The surface that this binder covers takes in strands, loops and a helix of a HicA-family addiction module toxin from the Terrabacteria group. It mixes aromatic and aliphatic side chains with charges of both signs. The binder is a 65-residue miniprotein that lays two helices across it.

Target sequence: MVLYAVPYKGKAVTQRDRLIERIRARPPEARFNDVRRLLEEYGWTFKRRKGSHAHFTKPGERTQTVPLVSGRYVKRYILDEIIDRLGLDE

Starting binder: SEEEELRRLLRRGRRDFLEHVAAVRREAANGEISDEDAEELLRRLVRTHKRVRRIYLRRYRRRRR

Predicted complex (target, then binder):
């Protein structure tokens, strides 16, 4: 099943769906709070921030490190990794 | 072309990776993080770089079919 093919089955758009679509659009920068909310929706827990890096954990998964630019933005490069790990690629 | 898009993504990915490495080094030099934490962050950045490269190659192969 191609992930992007699933969204057209439902016309109703939730807040979660809007968040997903904003991140999947791969903006040059996404706000950390949006990325954090998306990760938390998929069972990840924010653990701590070391310098300009936020760390998230999920049982059975390797830690997801999220580098921040200007303390609050996440570059597309990192969004691509997150999208892949969450099964949202495609 | 799909090949040109792959090359663009790989160049941007490398540029972003190097930018993040520089930030970690700067934070360690400024005392914002310990040298031990910086080393761990650098290892994680390398792992991410390798993973994202694989993601881009996988997308390219899918699109060519």

All structures and outcomes here are computed rather than measured, with each mutation's effect inferred from how a predictive model rates the interface. Each design introduces mutations into the best binder so far, called the working design.

## Design 1: Glu36Ala, Leu41Ser, Thr48Leu

With Glu36Ala, Leu41Ser and Thr48Leu in the second helix, predicted affinity rises. Leu48 gives up threonine's hydrogen bond to target Glu81 and rests against target Tyr77 and Ile78, plausible partners for a nonpolar side chain. Ser41 only grazes target His53, where leucine had packed, and binder Val24 and Leu45 now meet that ring. Position 36 has no steady contact before or after. No one mutation can be credited, and all three enter the working design.

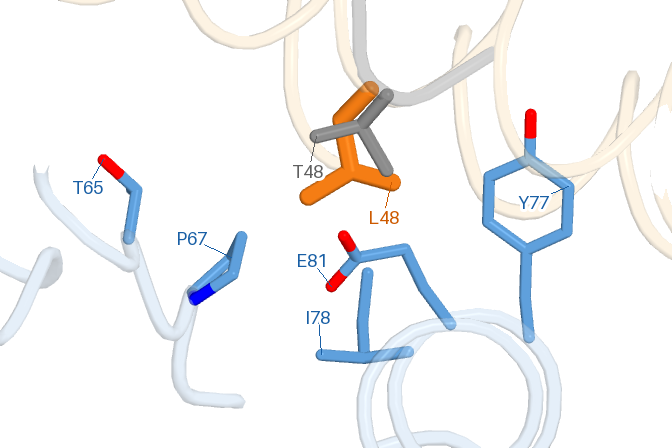
Thr48Leu beside target Tyr77, Ile78 and Glu81, with the old side chain gray, the new one orange and target residues blue. Each close-up shows one of several predicted models, with close polar atoms joined by dashes; a bond that most other predictions lack is treated as absent in the text.

## Design 2: Ile33Val

Ile33Val, in the binder's loop, leaves computed binding about the same. Both side chains merely brush target Lys50 and Gly51, so removing one carbon probably has little to disturb. The working design keeps Ile33.

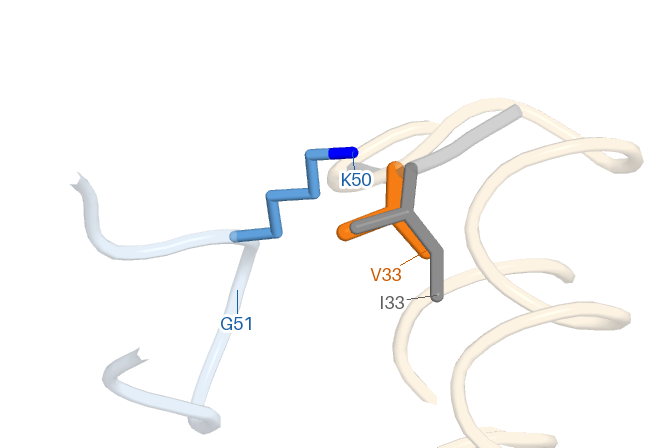
Ile33Val with target Lys50 and Gly51.

## Design 3: Glu27Thr, Ser41Arg

Pairing Glu27Thr in the first helix with Ser41Arg in the second makes predicted affinity fall sharply. Glu27 lies against target Gly51 and Ser52 and hydrogen-bonds to the serine's backbone and side chain, contacts that the shorter threonine forfeits. Arg41 reaches target His53 and the backbone of target Lys50, but binder Val24 and Glu40 lose their respective contacts with those residues. Either mutation could be responsible, and neither is kept.

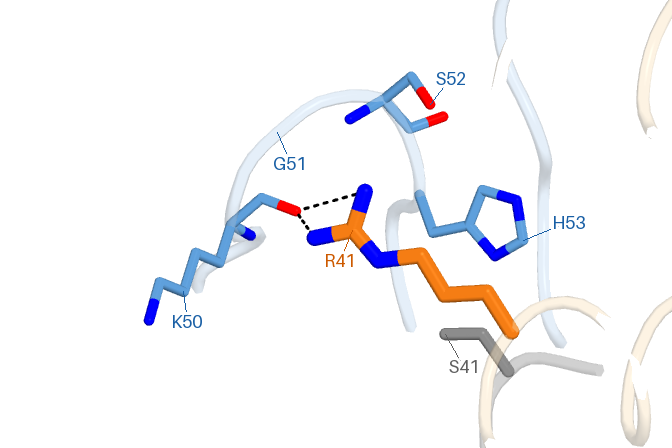
Ser41Arg with target Lys50, Gly51, Ser52 and His53.

## Design 4: Leu45Tyr

Leu45Tyr, in the second helix, sends computed binding down. Like leucine, the tyrosine touches target His53, and it also meets target Pro67 and hydrogen-bonds to the backbone of target Ser52. However, binder Val24 loses target His53, and binder Val52 loses target Glu81. The larger ring may gain its contacts at the expense of the surrounding fit. Leu45 stays.

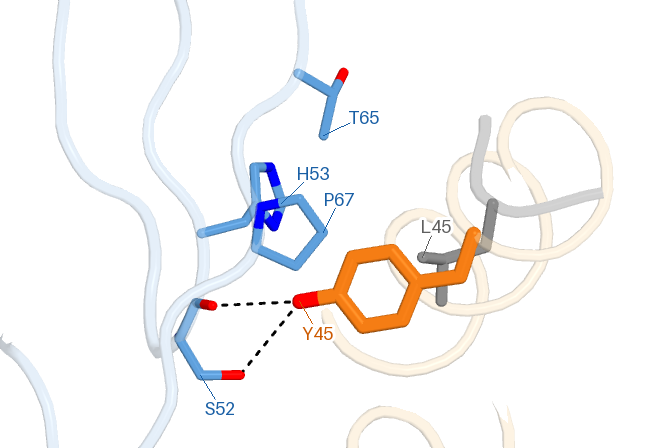
Leu45Tyr among target Ser52, His53, Thr65 and Pro67.

## Design 5: Gly13Arg, Tyr56Ala

When Gly13Arg in the first helix accompanies Tyr56Ala in the second, predicted affinity falls steeply. Gly13 hardly reaches the target, whereas arginine lies against target Tyr77 and forms a salt bridge with target Asp80. Alanine removes Tyr56's packing against those same residues and its hydrogen bond to the aspartate. The arginine may be a poor substitute for the lost ring, or may itself crowd the interface. Both mutations are set aside.

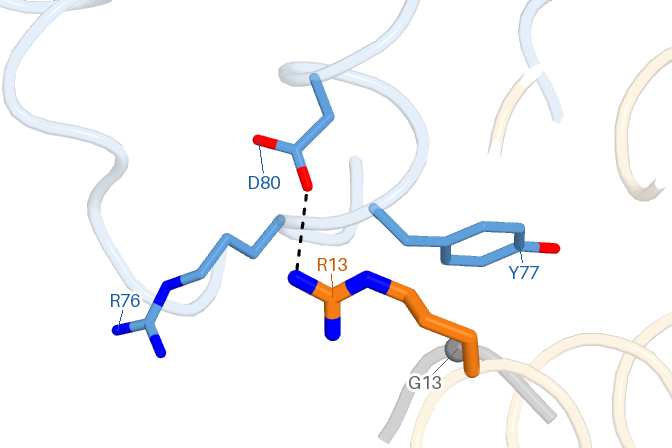
Gly13Arg with target Arg76, Tyr77 and Asp80.

## Design 6: Leu48Arg, Arg58His

The second-helix mutations Leu48Arg and Arg58His take computed binding far down. Arg48 hydrogen-bonds to target Thr65 and pairs with target Glu81, but lacks leucine's contact with target Tyr77. His58 loses arginine's salt bridge to target Asp84. Burying a charge near target Pro67 and Ile78 may cost more in lost hydration than the new bonds repay, though the missing bridge could also matter. The working design is unchanged.

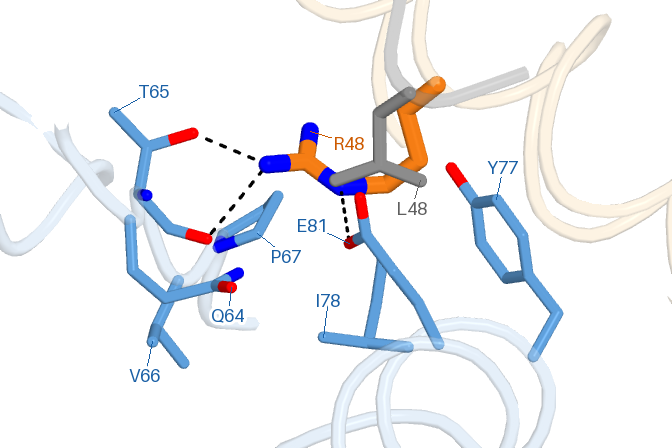
Leu48Arg among target Thr65, Pro67, Tyr77, Ile78 and Glu81.

## Design 7: Gly13Leu, Ser41Arg, Arg51Tyr

Gly13Leu, Ser41Arg and Arg51Tyr, spread over both helices, bring a large fall in predicted affinity. Leu13 adds packing against target Tyr77, while Tyr51 trades a salt bridge with target Glu81 for a hydrogen bond to target Asp84. Arg41 again meets target Lys50 and His53, and this time binder Val24 and Leu45 both lose the histidine. The recurrence suggests that a long side chain at 41 displaces its neighbours, although its effect is not isolated. None is retained.

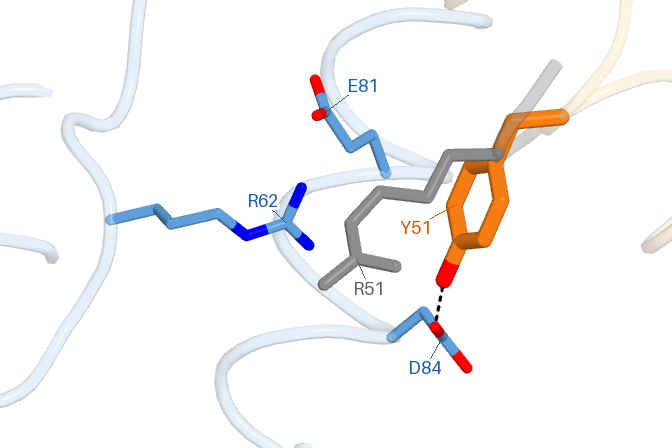
Arg51Tyr with target Arg62, Glu81 and Asp84.

## Design 8: Arg51Asp, Tyr56Met, Arg59Glu

With Arg51Asp, Tyr56Met and Arg59Glu along the second helix, computed binding goes down drastically. No reliable bound arrangement emerges, so only the old contacts offer clues. Binder Arg51 pairs with target Glu81, while binder Tyr56 and Arg59 both engage target Asp80. Two new carboxylates would probably be repelled by this acidic patch, and methionine lacks tyrosine's hydroxyl. All three are discarded.

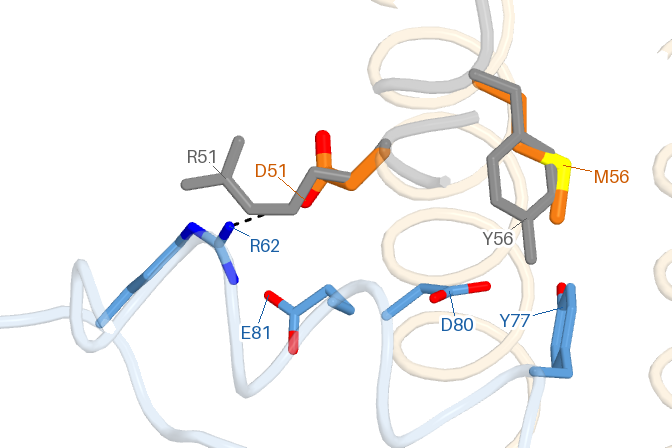
Arg51Asp and Tyr56Met with target Arg62, Tyr77, Asp80 and Glu81.

## Design 9: His20Val

After His20Val in the first helix, predicted affinity falls. Valine preserves histidine's contact with target Pro67, and binder Arg12 and Asp16 even gain interactions, so the contacts do not explain the loss. The working design retains His20.

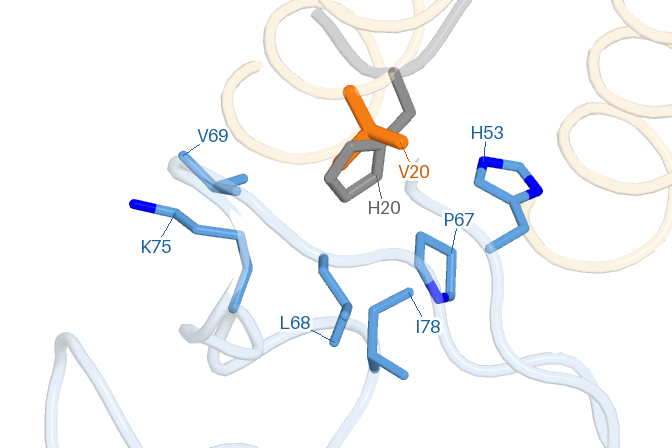
His20Val near target His53, Pro67, Val69 and Ile78.

## Design 10: Arg51Trp

Arg51Trp, in the second helix, moves computed binding down. Tryptophan hydrogen-bonds to target Asp84 and removes a positive charge from beside target Arg62, but it sacrifices the salt bridge to target Glu81. That pairing appears to be worth more than the new bond, even with a like charge nearby. Arg51 remains.

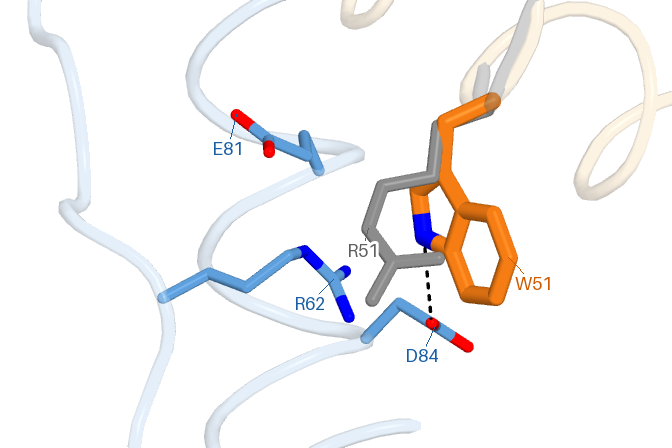
Arg51Trp with target Arg62, Glu81 and Asp84.

## Design 11: Glu19Arg, Asp37Ile, Ser41Asn

Glu19Arg in the first helix, with Asp37Ile and Ser41Asn in the second, leaves predicted affinity essentially level. Arg19 turns a salt bridge with target Lys75 into a meeting of like charges, and Ile37 touches target Lys50 without aspartate's charge pairing. Asn41 hydrogen-bonds to the backbone of target Lys50 and rests on target His53, as arginine did, but displaces no neighbouring contacts. Gains and losses may cancel, or all may be small. The working design stays as it is.

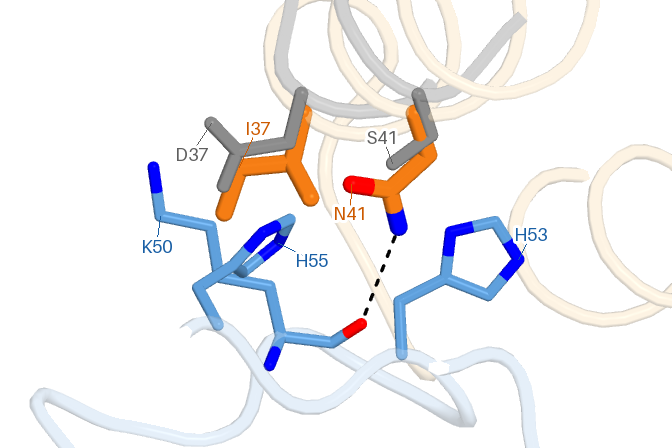
Ser41Asn and Asp37Ile with target Lys50, His53 and His55.

## Design 12: Arg12Glu

Arg12Glu reverses a charge in the first helix, and computed binding goes up. The arginine sat close to target Arg76, with which glutamate now forms a salt bridge, so the likely cause is repulsion turned into attraction. Elsewhere, binder Arg58 gains a bridge to target Asp89, while binder Glu19 and Glu40 lose theirs to target Lys75 and Lys50. Glu12 joins the working design.

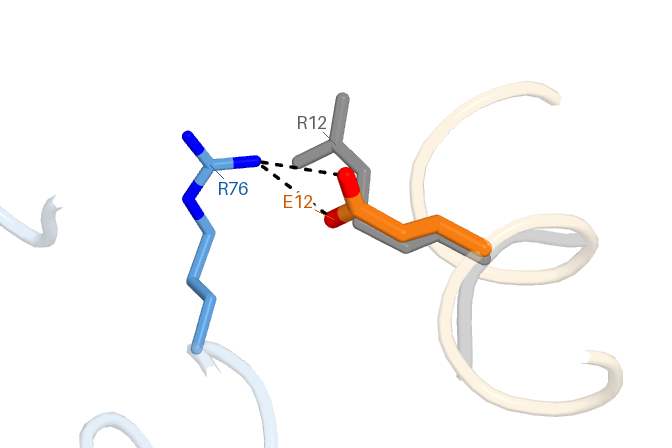
Arg12Glu beside target Arg76.

## Design 13: His20Asn, Ala23Ile

With His20Asn and Ala23Ile, a turn apart on the first helix, predicted affinity rises. Asn20 keeps the contact with target Pro67 and hydrogen-bonds to target Tyr77, against which histidine only packed. Ile23 reaches target Val69, where alanine had no steady partner, and binder Glu19 settles against that valine too. The polar bond, the added hydrophobic contact or both may account for the gain. Both mutations are carried forward.

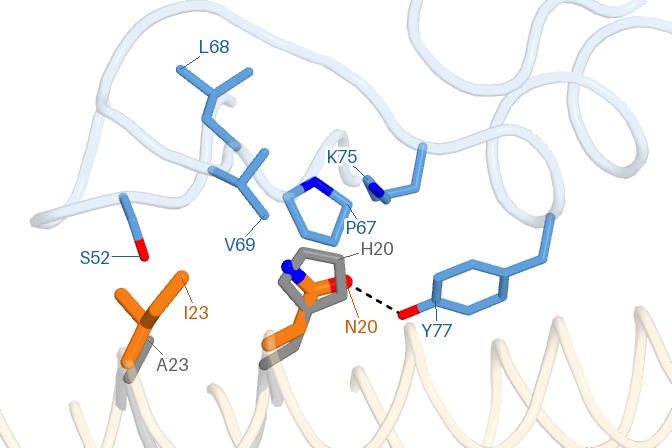
His20Asn and Ala23Ile with target Pro67, Val69 and Tyr77.

## Design 14: Leu45Ile, Tyr56Asn

Combining Leu45Ile and Tyr56Asn in the second helix drives computed binding far down, and the binder can no longer be placed with confidence. In the working design, Leu45 fits against target His53 and Pro67, and Tyr56 hydrogen-bonds to target Asp80. Isoleucine branches closer to the backbone and asparagine is much shorter than tyrosine, so shape or reach may be at fault. Neither is adopted.

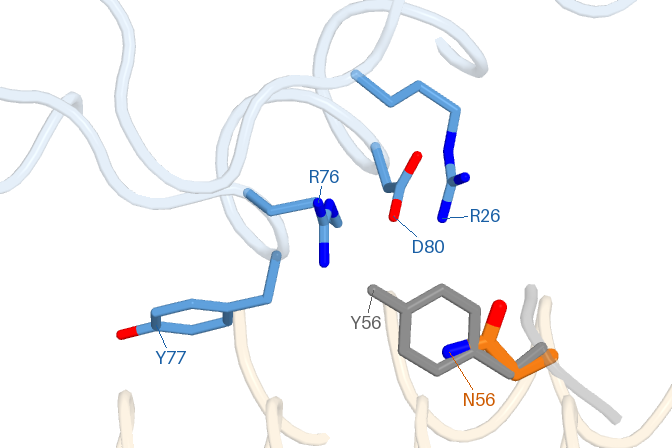
Tyr56Asn, laid onto the working design's pose, with target Arg26, Arg76, Tyr77 and Asp80.

## Design 15: Glu19Arg, Ile55Thr

Glu19Arg in the first helix and Ile55Thr in the second produce a steep fall in predicted affinity. Position 19 leaves target Val69 and puts a positive charge near target Lys75, while Thr55 scarcely reaches target Asp84, against which isoleucine packed. Binder Asn20 also loses target Pro67, and binder Arg58 its bridge to target Asp89. The tolerance of Glu19Arg in design 11 casts suspicion on Thr55, but the surrounding sequence differed there. Both are dropped.

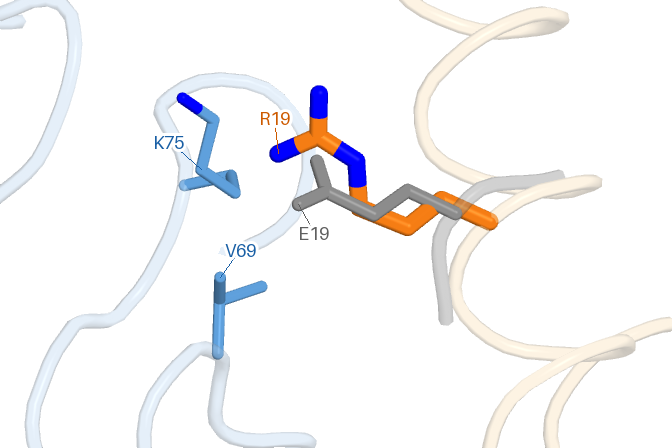
Glu19Arg with target Val69 and Lys75.

## Design 16: Ile23Asn, Ile33Glu

When Ile23Asn in the first helix is joined by Ile33Glu in the loop, computed binding goes down sharply. Asn23 abandons target Val69 and only skims target Ser52 and Leu68. Glu33 gains a hydrogen bond to the backbone of target Gly51, which isoleucine just brushed. Lost hydrophobic contact at 23 is a plausible cause, though the loop mutation may contribute. Both isoleucines stay.

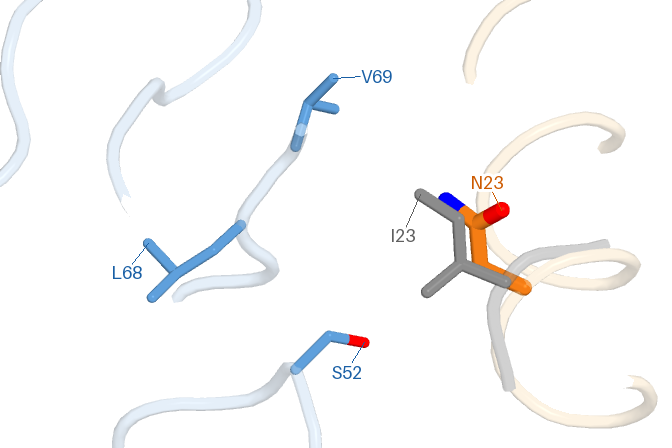
Ile23Asn with target Ser52, Leu68 and Val69.

## Design 17: Asp16Met

Asp16Met, in the first helix, makes predicted affinity fall by a wide margin. Methionine still lies against target Lys75 and Tyr77 but cannot form aspartate's salt bridge to the lysine. Binder Glu12 also loses its bridge to target Arg76, and binder Phe17 its contact with target Tyr77. The aspartate seems to position this whole stretch of helix, and the working design keeps it.

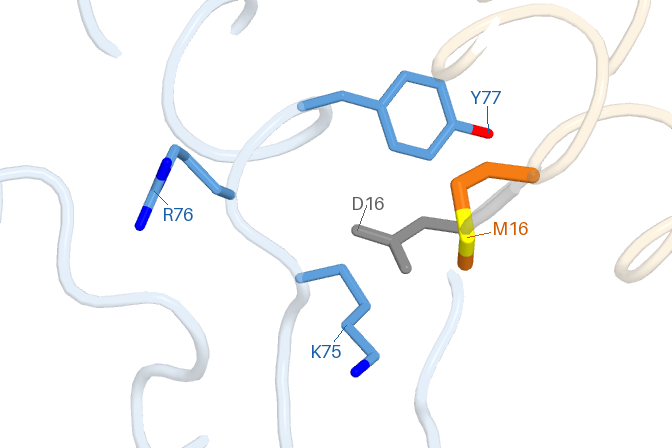
Asp16Met with target Lys75, Arg76 and Tyr77.

## Design 18: Val24Trp, Arg58Met

With Val24Trp in the first helix and Arg58Met in the second, computed binding goes down. Valine rests on target His53, whereas tryptophan, perhaps too bulky for that space, finds no lasting partner. The uncharged Met58 loses the salt bridges to target Asp84 and Asp89. The two losses cannot be separated, and neither mutation is kept.

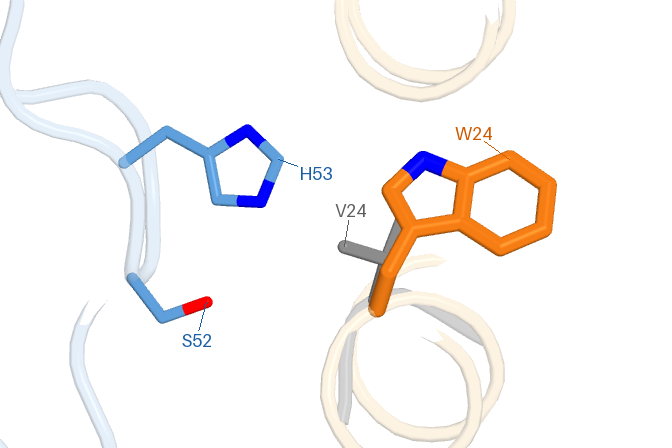
Val24Trp with target Ser52 and His53.

## Design 19: Asp16Lys, Leu45Gln, Ile55Thr

Asp16Lys in the first helix, with Leu45Gln and Ile55Thr in the second, causes predicted affinity to fall heavily and leaves no dependable model of the complex. Judging from the old contacts, Lys16 would face a like charge in target Lys75, Gln45 would put a polar amide against target His53 and Pro67, and Thr55 would offer less surface to target Asp84. All three are left out.

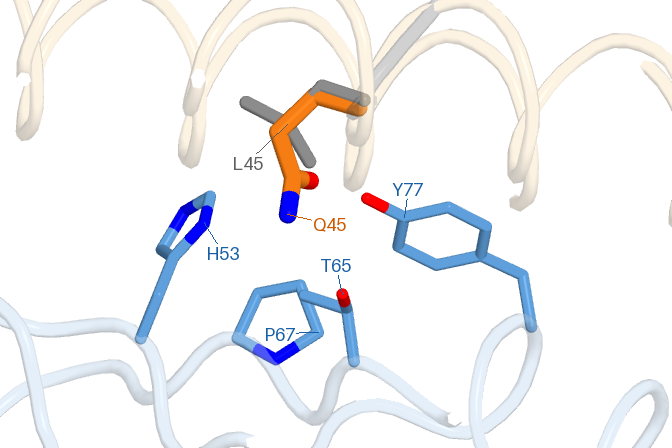
Leu45Gln, laid onto the working design's pose, with target His53, Thr65, Pro67 and Tyr77.

## What the target wants from a binder

The best overall is design 13, whose predicted affinity is far above that of the starting binder and whose interface is modelled with confidence. It carries Arg12Glu, His20Asn, Ala23Ile, Glu36Ala, Leu41Ser and Thr48Leu.

Final binder: SEEEELRRLLREGRRDFLENVAIVRREAANGEISDADAEESLRRLVRLHKRVRRIYLRRYRRRRR

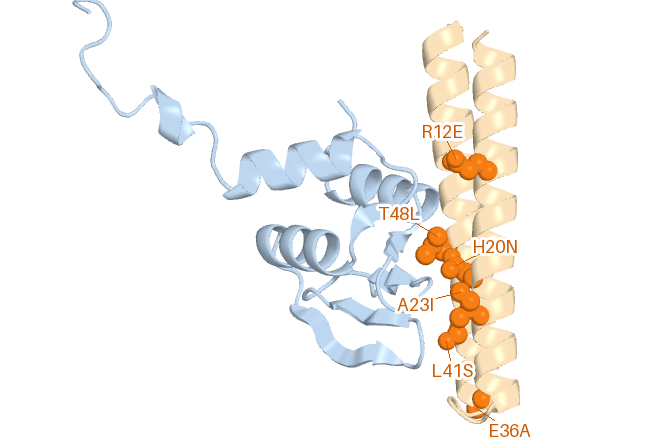
The final complex, with the target pale blue, the binder pale orange and the side chains that differ from the start as orange spheres.

The predictions favor a centre of medium-sized aliphatic side chains: binder Leu48 against target Pro67, Tyr77 and Ile78, binder Val24 and Leu45 around target His53, and binder Ile23 on target Val69. Around these, they favor hydrogen-bonding groups of suitable reach, with binder Asn20, Glu27 and Tyr56 meeting target Tyr77, Ser52 and Asp80, respectively.

The favored charges differ between the helices. Acidic residues at binder positions 12 and 16 complement target Arg76 and Lys75. Arginines at binder positions 51, 58 and 59 face the target's acidic Asp80, Glu81, Asp84 and Asp89, with binder Ile55 packed among them. Single mutations support the choices at 12, 16, 45 and 51, while the others rest on combined changes and are less certain.

The predictions argue against large aromatic rings at binder positions 45 and 51, valine at 20 and loss of the acid at 16. More tentatively, they disfavor arginine at 41 or 48, bulk at 13 or 24, and smaller side chains at 23, 27, 55 or 56. Several designs gain contacts yet lose predicted affinity, so a new interaction is best weighed against the packing and charge pairs it displaces.